Editing an antibody Fv against an IS200-like transposase domain

The target is a transposase IS200-like domain-containing protein from unclassified Methanosarcinales: MEAKTTRSSVFHTNYHIVFCPMYRRKVFKDDIAEYLEQFFKKQVEKKGWMLIAIEVRPDHIHLFIEGIPPITRLSDVVKYLKGTSGLSLFRVFPKLRRQFRKGRIWSRNYYVGTAGEVSSETIKRYIERV

The starting antibody Fv is: VH: QVQLVQSGSELKKPGASVRISCKASGYDFTDHNINWVRQAPGQGLEWMGWIDPDTGKPTYAQAFTGRFVFSLDTSVNTAYLQINSLEAGDTAVYYCARDFEGLKPVLLYWGQGTLVTVSS VL: QSALTQPPSASGSPGQSVTISCTGTSSDIERGAYFSWYQQHPGSAPKLIIYEDSLRRSGVPDRFSGSKSGNTASLTVSGLQAEDEADYYCSSETSSKKVVFGGGTKLTVL

This is the structural model for those sequences.
């Protein structure tokens, strides 16, 4: 259901976003997982959006975000989250460059859907293609 | 899980030396600096410096560029703080702490502390 | 004379909010430097609670928050509870790329 914009309208769509690192490297453990969870929470809040949940697995992450205005392109949301996190990860964990020699942590692909309408099998197929 | 376990308390006389150990586990020892922090009784935290286990190179805070020596034994994942020519003013709790790799000064994990008492 | 200045004490009643400041000198703390905050209970090692000005360490209650304006970092503890009574230290990197702690703030819960 599309949220309608009024002067006091509220945006209720919960988006499920999934990223994988290049080559599906299993790098998001321990300190890196700790950092990513807090970093994405802060970046989503900076935009006025709401991070409903985040799950960090060693080779992918799940973000569940509400409050994105309908006029906002989801590709721009993904670009923002990948771009800011990629720069920050290399700054905080310089040794990651050993595993990402071309200077890019995130694969170019991503998954976005509305939460509750997406099968776990669809998400699994996306992750496996990376 | 990451742990930093320090050696037990020490009672020393002025002029003696002491060596405090800090054994790390639960991560790749060469990936993170080991920092040393002093806290005299009733006082605040003082950063003493760090040692880079990848290069073995210590960096000392200005106040600690003399009698204080950082070292490592990477074969047993252990950092050491040696204090030479102990003075009564060296009485303190000494902590080791591990940082994030590139975030300084962010001390994510701490040892339990080692009390050194210098008394005549 | 630390490069980071904190008030020596702060207090509040249960349920209230308290803010502890930490100001870096412009000569020792570069513009844009990151701040971290540590909590220390008596007899215990310090514990990291806030880093990169506002990122909360996992397991730290969300009533702890950090912010920064200029060279002044702030730690706010809302919904104050008895267990929040502790010493609080800020920390940052100096212009010479070394670490400094503030002098500490003793927070008393009345």
């Amino acid at each position: 259901m599309e949220a309608k914009t009024t002067r006091s309208s509220v945006f209720h769509t919960n988006y499920h976003i999934v990223f994988c690192p290049m080559y599906r490297r299993k790098v998001f453990k321990d300190d890196i997982a700790e950092y990513l969870e807090q970093f994405f929470k802060k970046q989503v809040e900076k935009k006025g959006w709401m991070l409903i949940a985040i799950e960090v697995r060693p080779d992918h992450i799940h973000l569940f975000i509400e409050g994105i205005p309908p006029i906002t392109r989801l590709s721009d949301v993904v670009k923002y989250l990948k771009g800011t996190s990629g720069l920050s990860l290399f700054r905080v964990f310089p040794k990651l460059r050993r595993q990402f020699r071309k200077g890019r942590i995130w694969s170019r692909n991503y998954y976005v859907g509305t939460a509750g309408e997406v099968s776990s099998e669809t998400i699994k197929r996306y992750i496996e293609r990376v | 899980q990451v742990q930093l376990v320090q050696s037990g308390s020490e009672l020393k006389k002025p002029g003696a030396s002491v060596r405090i150990s800090c054994k790390a586990s639960g991560y790749d020892f060469t990936d993170h600096n080991i920092n040393w922090v002093r806290q005299a009784p009733g006082q605040g935290l003082e950063w003493m410096g760090w040692i880079d286990p990848d290069t073995g190179k210590p960096t000392y805070a200005q106040a600690f560029t003399g009698r204080f020596v950082f070292s490592l034994d990477t074969s047993v994942n252990t950092a050491y703080l040696q204090i030479n020519s102990l003075e009564a003013g060296d009485t303190a709790v000494y902590y080791c702490a591990r940082d994030f790799e590139g975030l300084k000064p962010v001390l994510l994990y701490w040892g339990q502390g080692t009390l050194v008492t210098v008394s005549s | 004379q630390s490069a980071l200045t904190q008030p020596p004490s702060a207090s509040g009643s249960p349920g209230q909010s308290v803010t502890i400041s930490c100001t870096g000198t412009s000569s020792d703390i570069e513009r844009g430097a990151y701040f971290s905050w540590y909590q220390q209970h008596p007899g215990s090692a310090p514990k990291l609670i806030i880093y990169e000005d506002s990122l909360r360490r996992s397991g730290v209650p969300d009533r702890f928050s950090g912010s920064k304006s200029g060279n002044t970092a702030s730690l706010t503890v809302s919904g104050l509870q008895a267990e929040d009574e502790a010493d609080y230290y800020c920390s940052s990197e100096t212009s010479s790329k070394k670490v400094v702690f503030g002098g500490g703030t003793k927070l008393t819960v009345l």

The site is a largely helical surface formed by target Asp31, Glu34, Tyr35, Gln38, Lys42, Arg91 and Val92, continuing into Phe93, Pro94 and Lys95. Heavy-chain CDR-H3 reaches Asp31 and the stretch from Val92 to Lys95, while light-chain CDR-L2 lies along the Glu34 to Lys42 helix. Numbering is sequential within each chain. Every structure and outcome here is a prediction, with no measured affinity behind it. Each mutant is compared with the baseline, the best design up to that point.

1. With leucine in place of heavy-chain Glu101 and lysine in place of light-chain Arg57, predicted affinity falls sharply. Glu101 lies against target Phe93, Pro94 and Lys95 and hydrogen-bonds to the Lys95 backbone, which a leucine side chain cannot do. Arg57 only grazes target Glu34. The mutant has no reliable pose, so its contacts cannot be read, and the baseline stays.

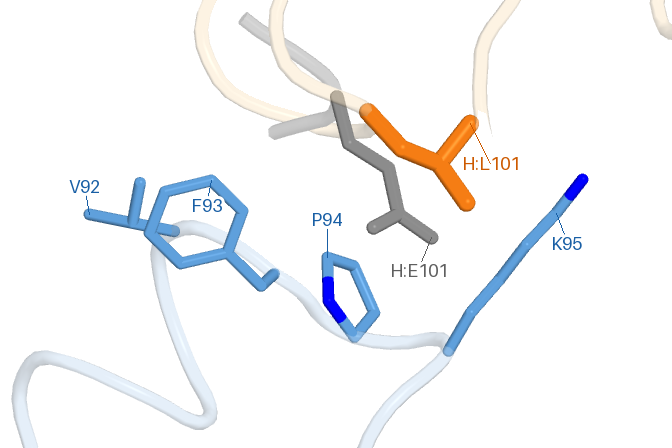
Leucine in place of heavy-chain Glu101 near target Val92 to Lys95, with the old side chain gray, the new one orange and target residues blue. Only one of the repeated predictions is pictured each time, with dashes for its possible hydrogen bonds; the description keeps to bonds found in a majority of the models.

2. Glutamate in place of heavy-chain Lys57, with lysine in place of light-chain Arg57, leaves the prediction about level. The heavy-chain position, in CDR-H2, has no lasting target contact with either charge. The light-chain lysine rests more fully on target Glu34, but heavy-chain Thr30 loses its hydrogen bond to target Lys95. Neither edit is kept.

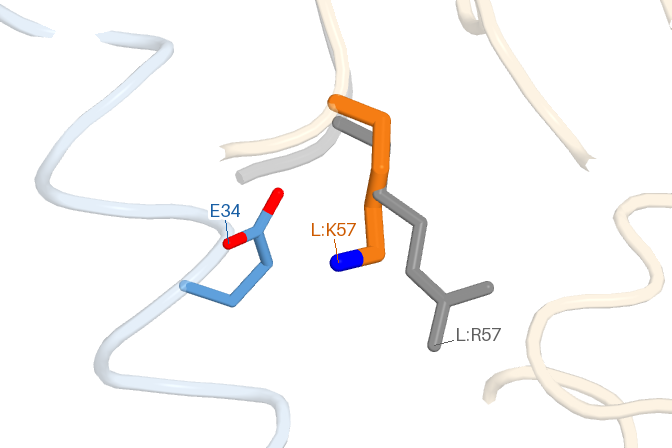
Lysine in place of light-chain Arg57, beside target Glu34.

3. Serine in place of heavy-chain Pro105 is favored by the calculation. Neither residue holds a contact with the target, and light-chain Tyr34 and Glu52 actually lose some packing, so the contacts do not explain the gain. Removing proline's backbone constraint may let CDR-H3 settle differently. This becomes the baseline.

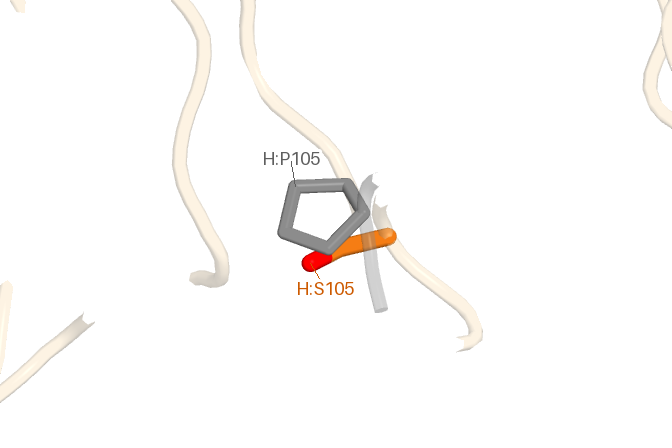
Serine in place of heavy-chain Pro105, with no target residue close enough to draw.

4. Isoleucine in place of heavy-chain Glu101, plus lysine in place of light-chain Glu52, comes out behind in the prediction. Isoleucine keeps target Phe93 but trades Pro94 and Lys95 for packing and a backbone hydrogen bond at target Asp31. Lys52 gives up glutamate's hydrogen bond to target Tyr35 and salt bridge to target Arg91. A positive charge near that arginine is a plausible cost, though either edit could be responsible. Both are dropped.

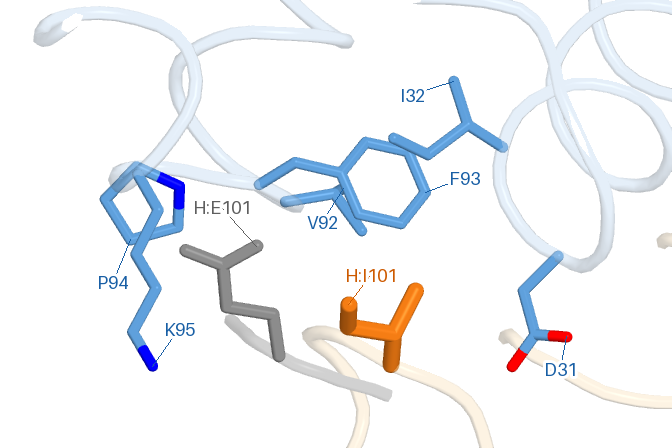
Isoleucine in place of heavy-chain Glu101, with target Asp31, Ile32 and Val92 to Lys95.

5. Glutamate in place of light-chain Asp28 makes no real difference to the score. The edit lengthens a CDR-L1 side chain while preserving its charge, and neither version engages the target. The baseline stands.

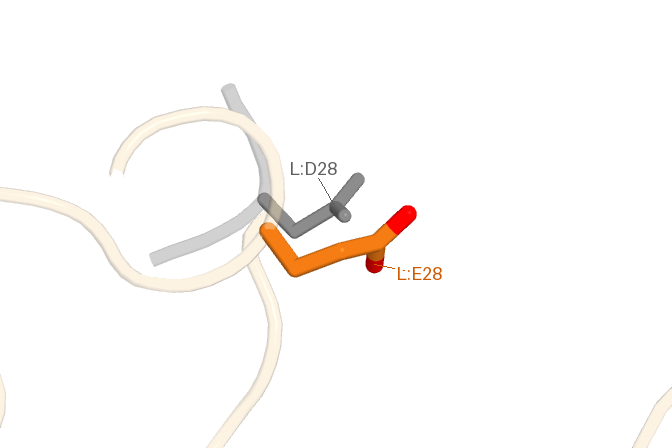
Glutamate in place of light-chain Asp28, with no target residue in range.

6. Leucine in place of heavy-chain Glu101, this time alone, is predicted to diminish binding greatly. Again no trustworthy pose emerges. In this background the edit is enough to do the damage, perhaps because the loop loses its hold on target Lys95 without finding another. Glu101 stays.

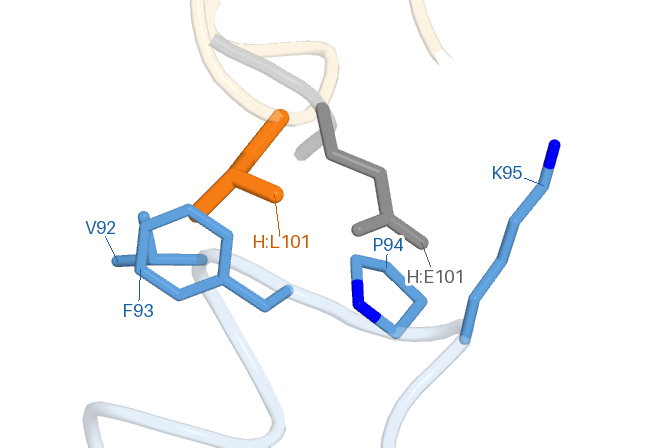
Leucine in place of heavy-chain Glu101, overlaid on the baseline pose with target Val92 to Lys95.

7. The mutant with tryptophan in place of heavy-chain Leu103 and histidine in place of light-chain Ser54 is far inferior by the score. Leu103 makes a compact hydrophobic contact with target Val92, and Ser54 brushes target Lys42. Both replacements are bulkier and could crowd the interface, but with no dependable pose that remains a guess. Neither is retained.

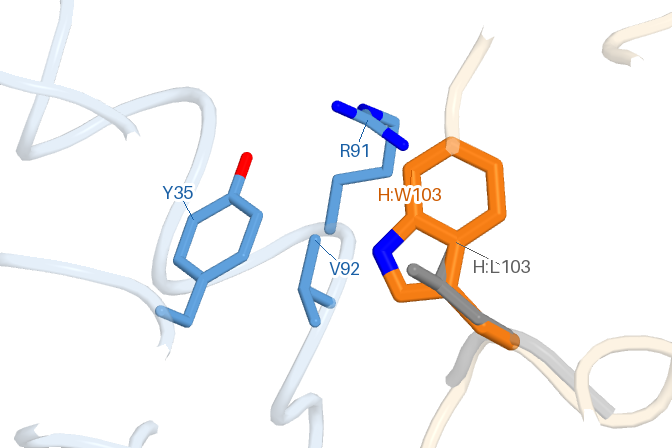
Tryptophan in place of heavy-chain Leu103, overlaid on the baseline pose with target Tyr35, Arg91 and Val92.

8. With asparagine in place of light-chain Lys97, predicted affinity falls. This CDR-L3 position has no persistent target contact before or after. Elsewhere, heavy-chain Glu101 loses target Pro94 and its hydrogen bond to the Lys95 backbone, while a few other contacts form. The effect looks indirect, with no clear cause in the contacts, and Lys97 stays.

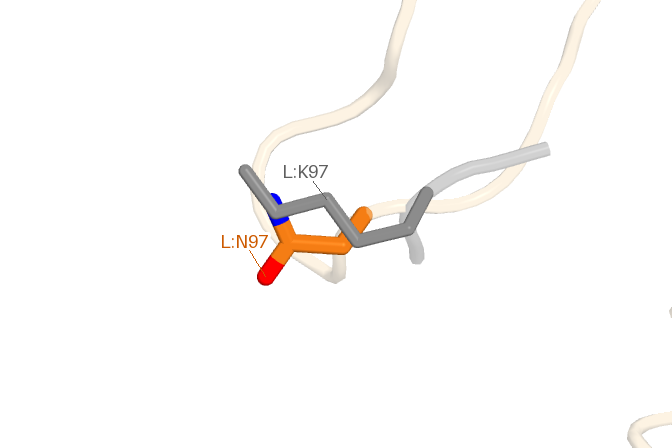
Asparagine in place of light-chain Lys97, with no target residue nearby to show.

9. Phenylalanine in place of both light-chain Tyr51 and Glu52 comes out roughly even. Position 51, a framework residue just before CDR-L2, shifts from target Tyr35 to Glu34 and Gln38. Phe52 exchanges the hydrogen bond to target Tyr35 and the salt bridge to Arg91 for packing on Tyr35 and Val92. Nonpolar contact may be compensating for the lost polar bonds. The baseline is unchanged.

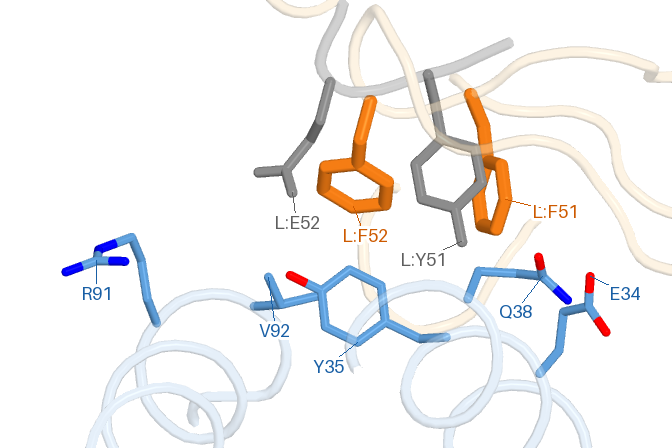
Phenylalanine in place of light-chain Tyr51 and Glu52, with target Glu34, Tyr35, Gln38, Arg91 and Val92.

10. Leucine in place of heavy-chain Gly26, together with glutamine in place of light-chain Tyr51, is neither favored nor disfavored. Position 26 loses only a faint touch on target Asp30. Gln51 hardly reaches target Tyr35, on which the tyrosine ring rests, but heavy-chain Phe100 picks up Tyr35 and Val92, possibly making up the difference. The edits are not carried forward.

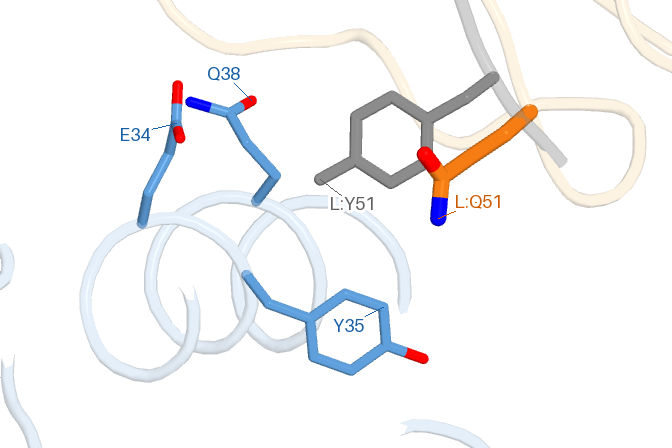
Glutamine in place of light-chain Tyr51, near target Glu34, Tyr35 and Gln38.

11. Tyrosine in place of heavy-chain Leu103 and phenylalanine in place of light-chain Leu55 are together disfavored by the calculation. Both rings touch more of the target: Tyr103 adds Tyr35 to Val92, and Phe55 adds Gln38 and Phe39 to Tyr35 and Lys42. Meanwhile heavy-chain Thr30 and Asp31 lose their bonds to target Lys95. Larger side chains may shift the fit unhelpfully, although similar losses occur in mutants that score level. Both leucines remain.

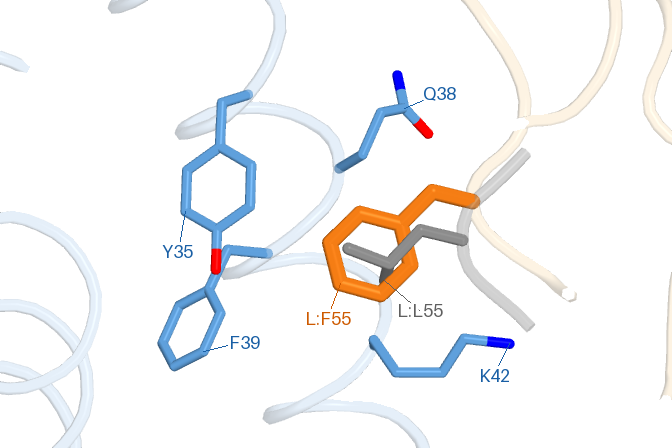
Phenylalanine in place of light-chain Leu55, against target Tyr35, Gln38, Phe39 and Lys42.

12. Isoleucine in place of heavy-chain Leu108, with leucine in place of light-chain Tyr34, comes out ahead. Position 108 loses a glancing contact with target Asp31, and position 34 only skims target Arg91 either way. Heavy-chain Phe100 gains packing on target Tyr35, and the heavy-chain Glu101 backbone bonds to target Asp31, though this brings two acids close. Similar shifts appear in mutants that gain nothing, so the cause is unclear. Both edits enter the baseline.

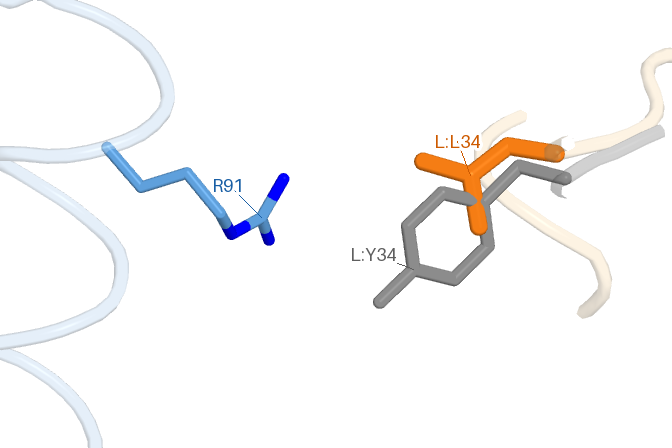
Leucine in place of light-chain Tyr34, near target Arg91.

13. Serine in place of heavy-chain Asp99, with lysine in place of light-chain Arg57, is predicted to boost binding. Asp99 sits at the edge of target Asp31, so neutral serine may relieve some repulsion without making a contact itself. Lys57 turns a marginal contact into packing and a salt bridge with target Glu34, and heavy-chain Asp31 and Asp54 form salt bridges with target Lys95. The same lysine brings no net gain in mutant 2, so it cannot simply take the credit. Both edits are kept.

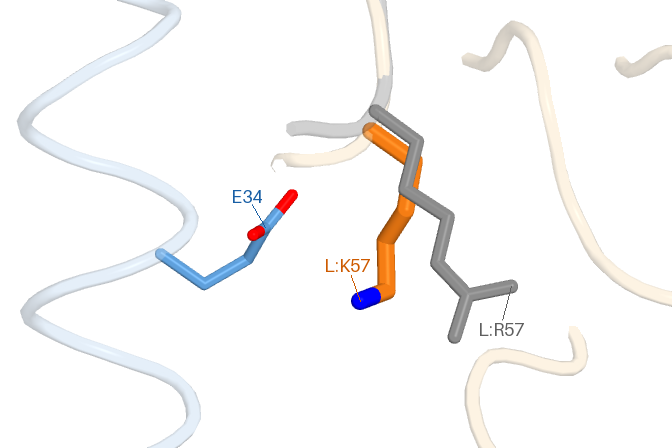
Lysine in place of light-chain Arg57, shown with target Glu34.

14. With alanine in place of heavy-chain Ile108 and arginine in place of light-chain Lys57, predicted affinity holds about steady. Alanine loses a slight touch on target Glu34, while arginine forfeits the Glu34 salt bridge and just reaches target Gln38. Unless the edits offset each other, that bridge matters little, which hints that Ser99 drives the previous gain. The baseline keeps Ile108 and Lys57.

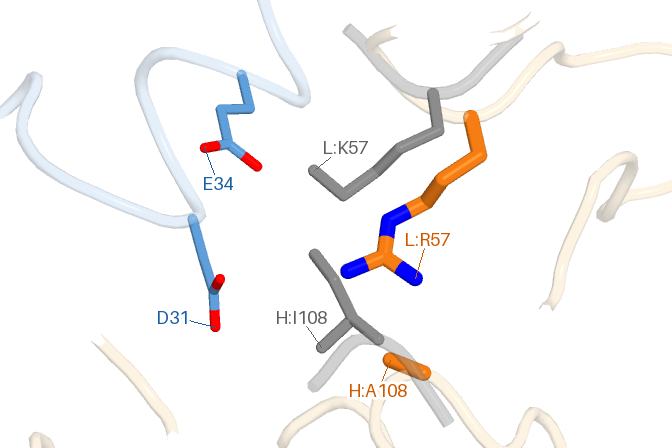
Arginine in place of light-chain Lys57 and alanine in place of heavy-chain Ile108, with target Asp31 and Glu34.

15. Arginine in place of light-chain Tyr51, plus alanine in place of light-chain Ser54, lands far behind in the prediction. Arg51 still lies on target Tyr35 and adds a hydrogen bond to its backbone, and position 54 stays marginal to target Lys42. However, light-chain Leu55 slips off target Tyr35, heavy-chain Tyr109 loses a hydrogen bond to target Asp31, and heavy-chain Asp54 loses target Lys95. Neutral replacements at 51 are tolerated in other pairs, so burying a charge may be the trouble, but Ala54 is not cleared. Both are discarded.

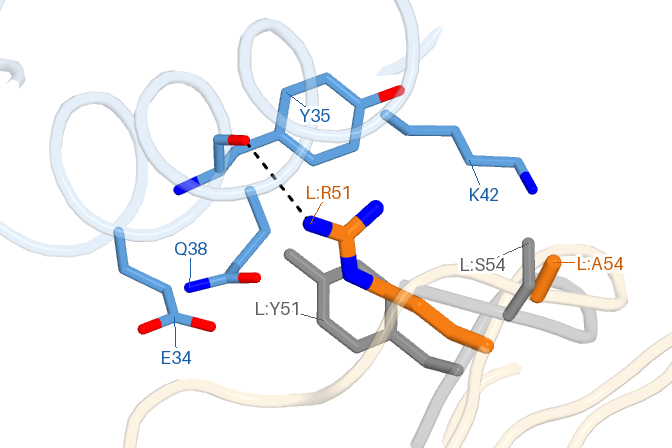
Arginine in place of light-chain Tyr51 and alanine in place of light-chain Ser54, with target Glu34, Tyr35, Gln38 and Lys42.

16. Leucine in place of heavy-chain Glu101, with tyrosine in place of light-chain Leu34, is superior by the score. Leu101 leaves target Pro94 and Lys95, nestles against Asp31, Ile32 and Phe93, and bonds to Asp31 through its backbone. The restored Tyr34 rests on target Arg91, which leucine does not contact. Heavy-chain Phe100 gains target Glu34 and Tyr35, while the salt bridges to target Lys95 go. This mutant differs from mutant 6 only by heavy-chain Ser99 and Ile108 and light-chain Lys57, so some of these presumably make the leucine workable. Both edits are kept.

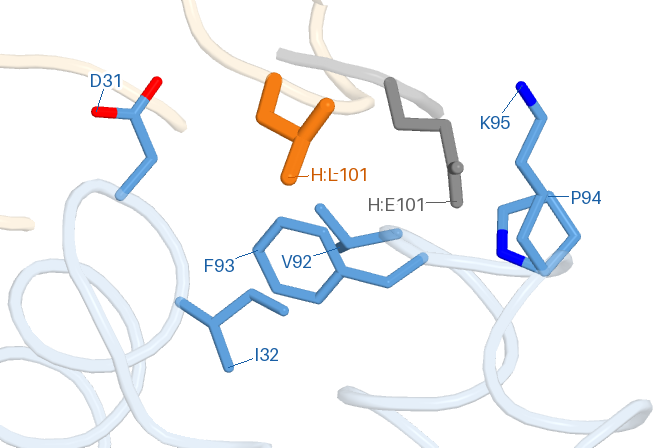
Leucine in place of heavy-chain Glu101, with target Asp31, Ile32 and Val92 to Lys95.

That last mutant is the best overall, far ahead of the start in the prediction and with a confidently modelled interface. It carries heavy-chain Ser99, Leu101, Ser105 and Ile108 and light-chain Lys57: VH: QVQLVQSGSELKKPGASVRISCKASGYDFTDHNINWVRQAPGQGLEWMGWIDPDTGKPTYAQAFTGRFVFSLDTSVNTAYLQINSLEAGDTAVYYCARSFLGLKSVLIYWGQGTLVTVSS VL: QSALTQPPSASGSPGQSVTISCTGTSSDIERGAYFSWYQQHPGSAPKLIIYEDSLRKSGVPDRFSGSKSGNTASLTVSGLQAEDEADYYCSSETSSKKVVFGGGTKLTVL

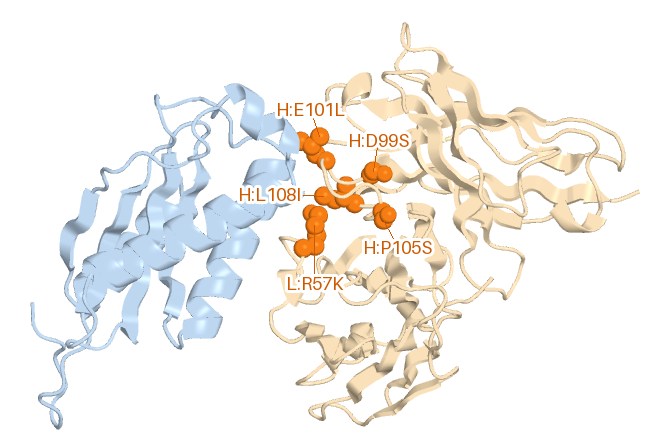
The final complex, with the target pale blue, the binder pale orange and side chains that differ from the start as orange spheres.

For this target, the predictions favor a hydrophobic CDR-H3 with fewer acids. Heavy-chain Phe100, Leu101 and Leu103 cover target Ile32, Tyr35, Val92 and Phe93, while heavy-chain Arg98 pairs with target Asp31. Leucine at 101 is favored only with the later edits present, notably heavy-chain Ser99 and Ile108, and is strongly disfavored without them. Serine is preferred over proline at heavy-chain 105, despite making no steady contact.

On the light chain, the favored arrangement has Tyr51 and Leu55 on target Tyr35, hydrogen bonds from Tyr51 and Ser58 to target Glu34, lysine or arginine at 57, and Tyr34 and Glu52 at target Arg91. Light-chain Lys97 is worth keeping. The calculation argues against large aromatics at heavy-chain 103 or light-chain 55, replacing light-chain Ser54, and positive charges at light-chain 51 or 52, although each of those warnings rests on paired edits.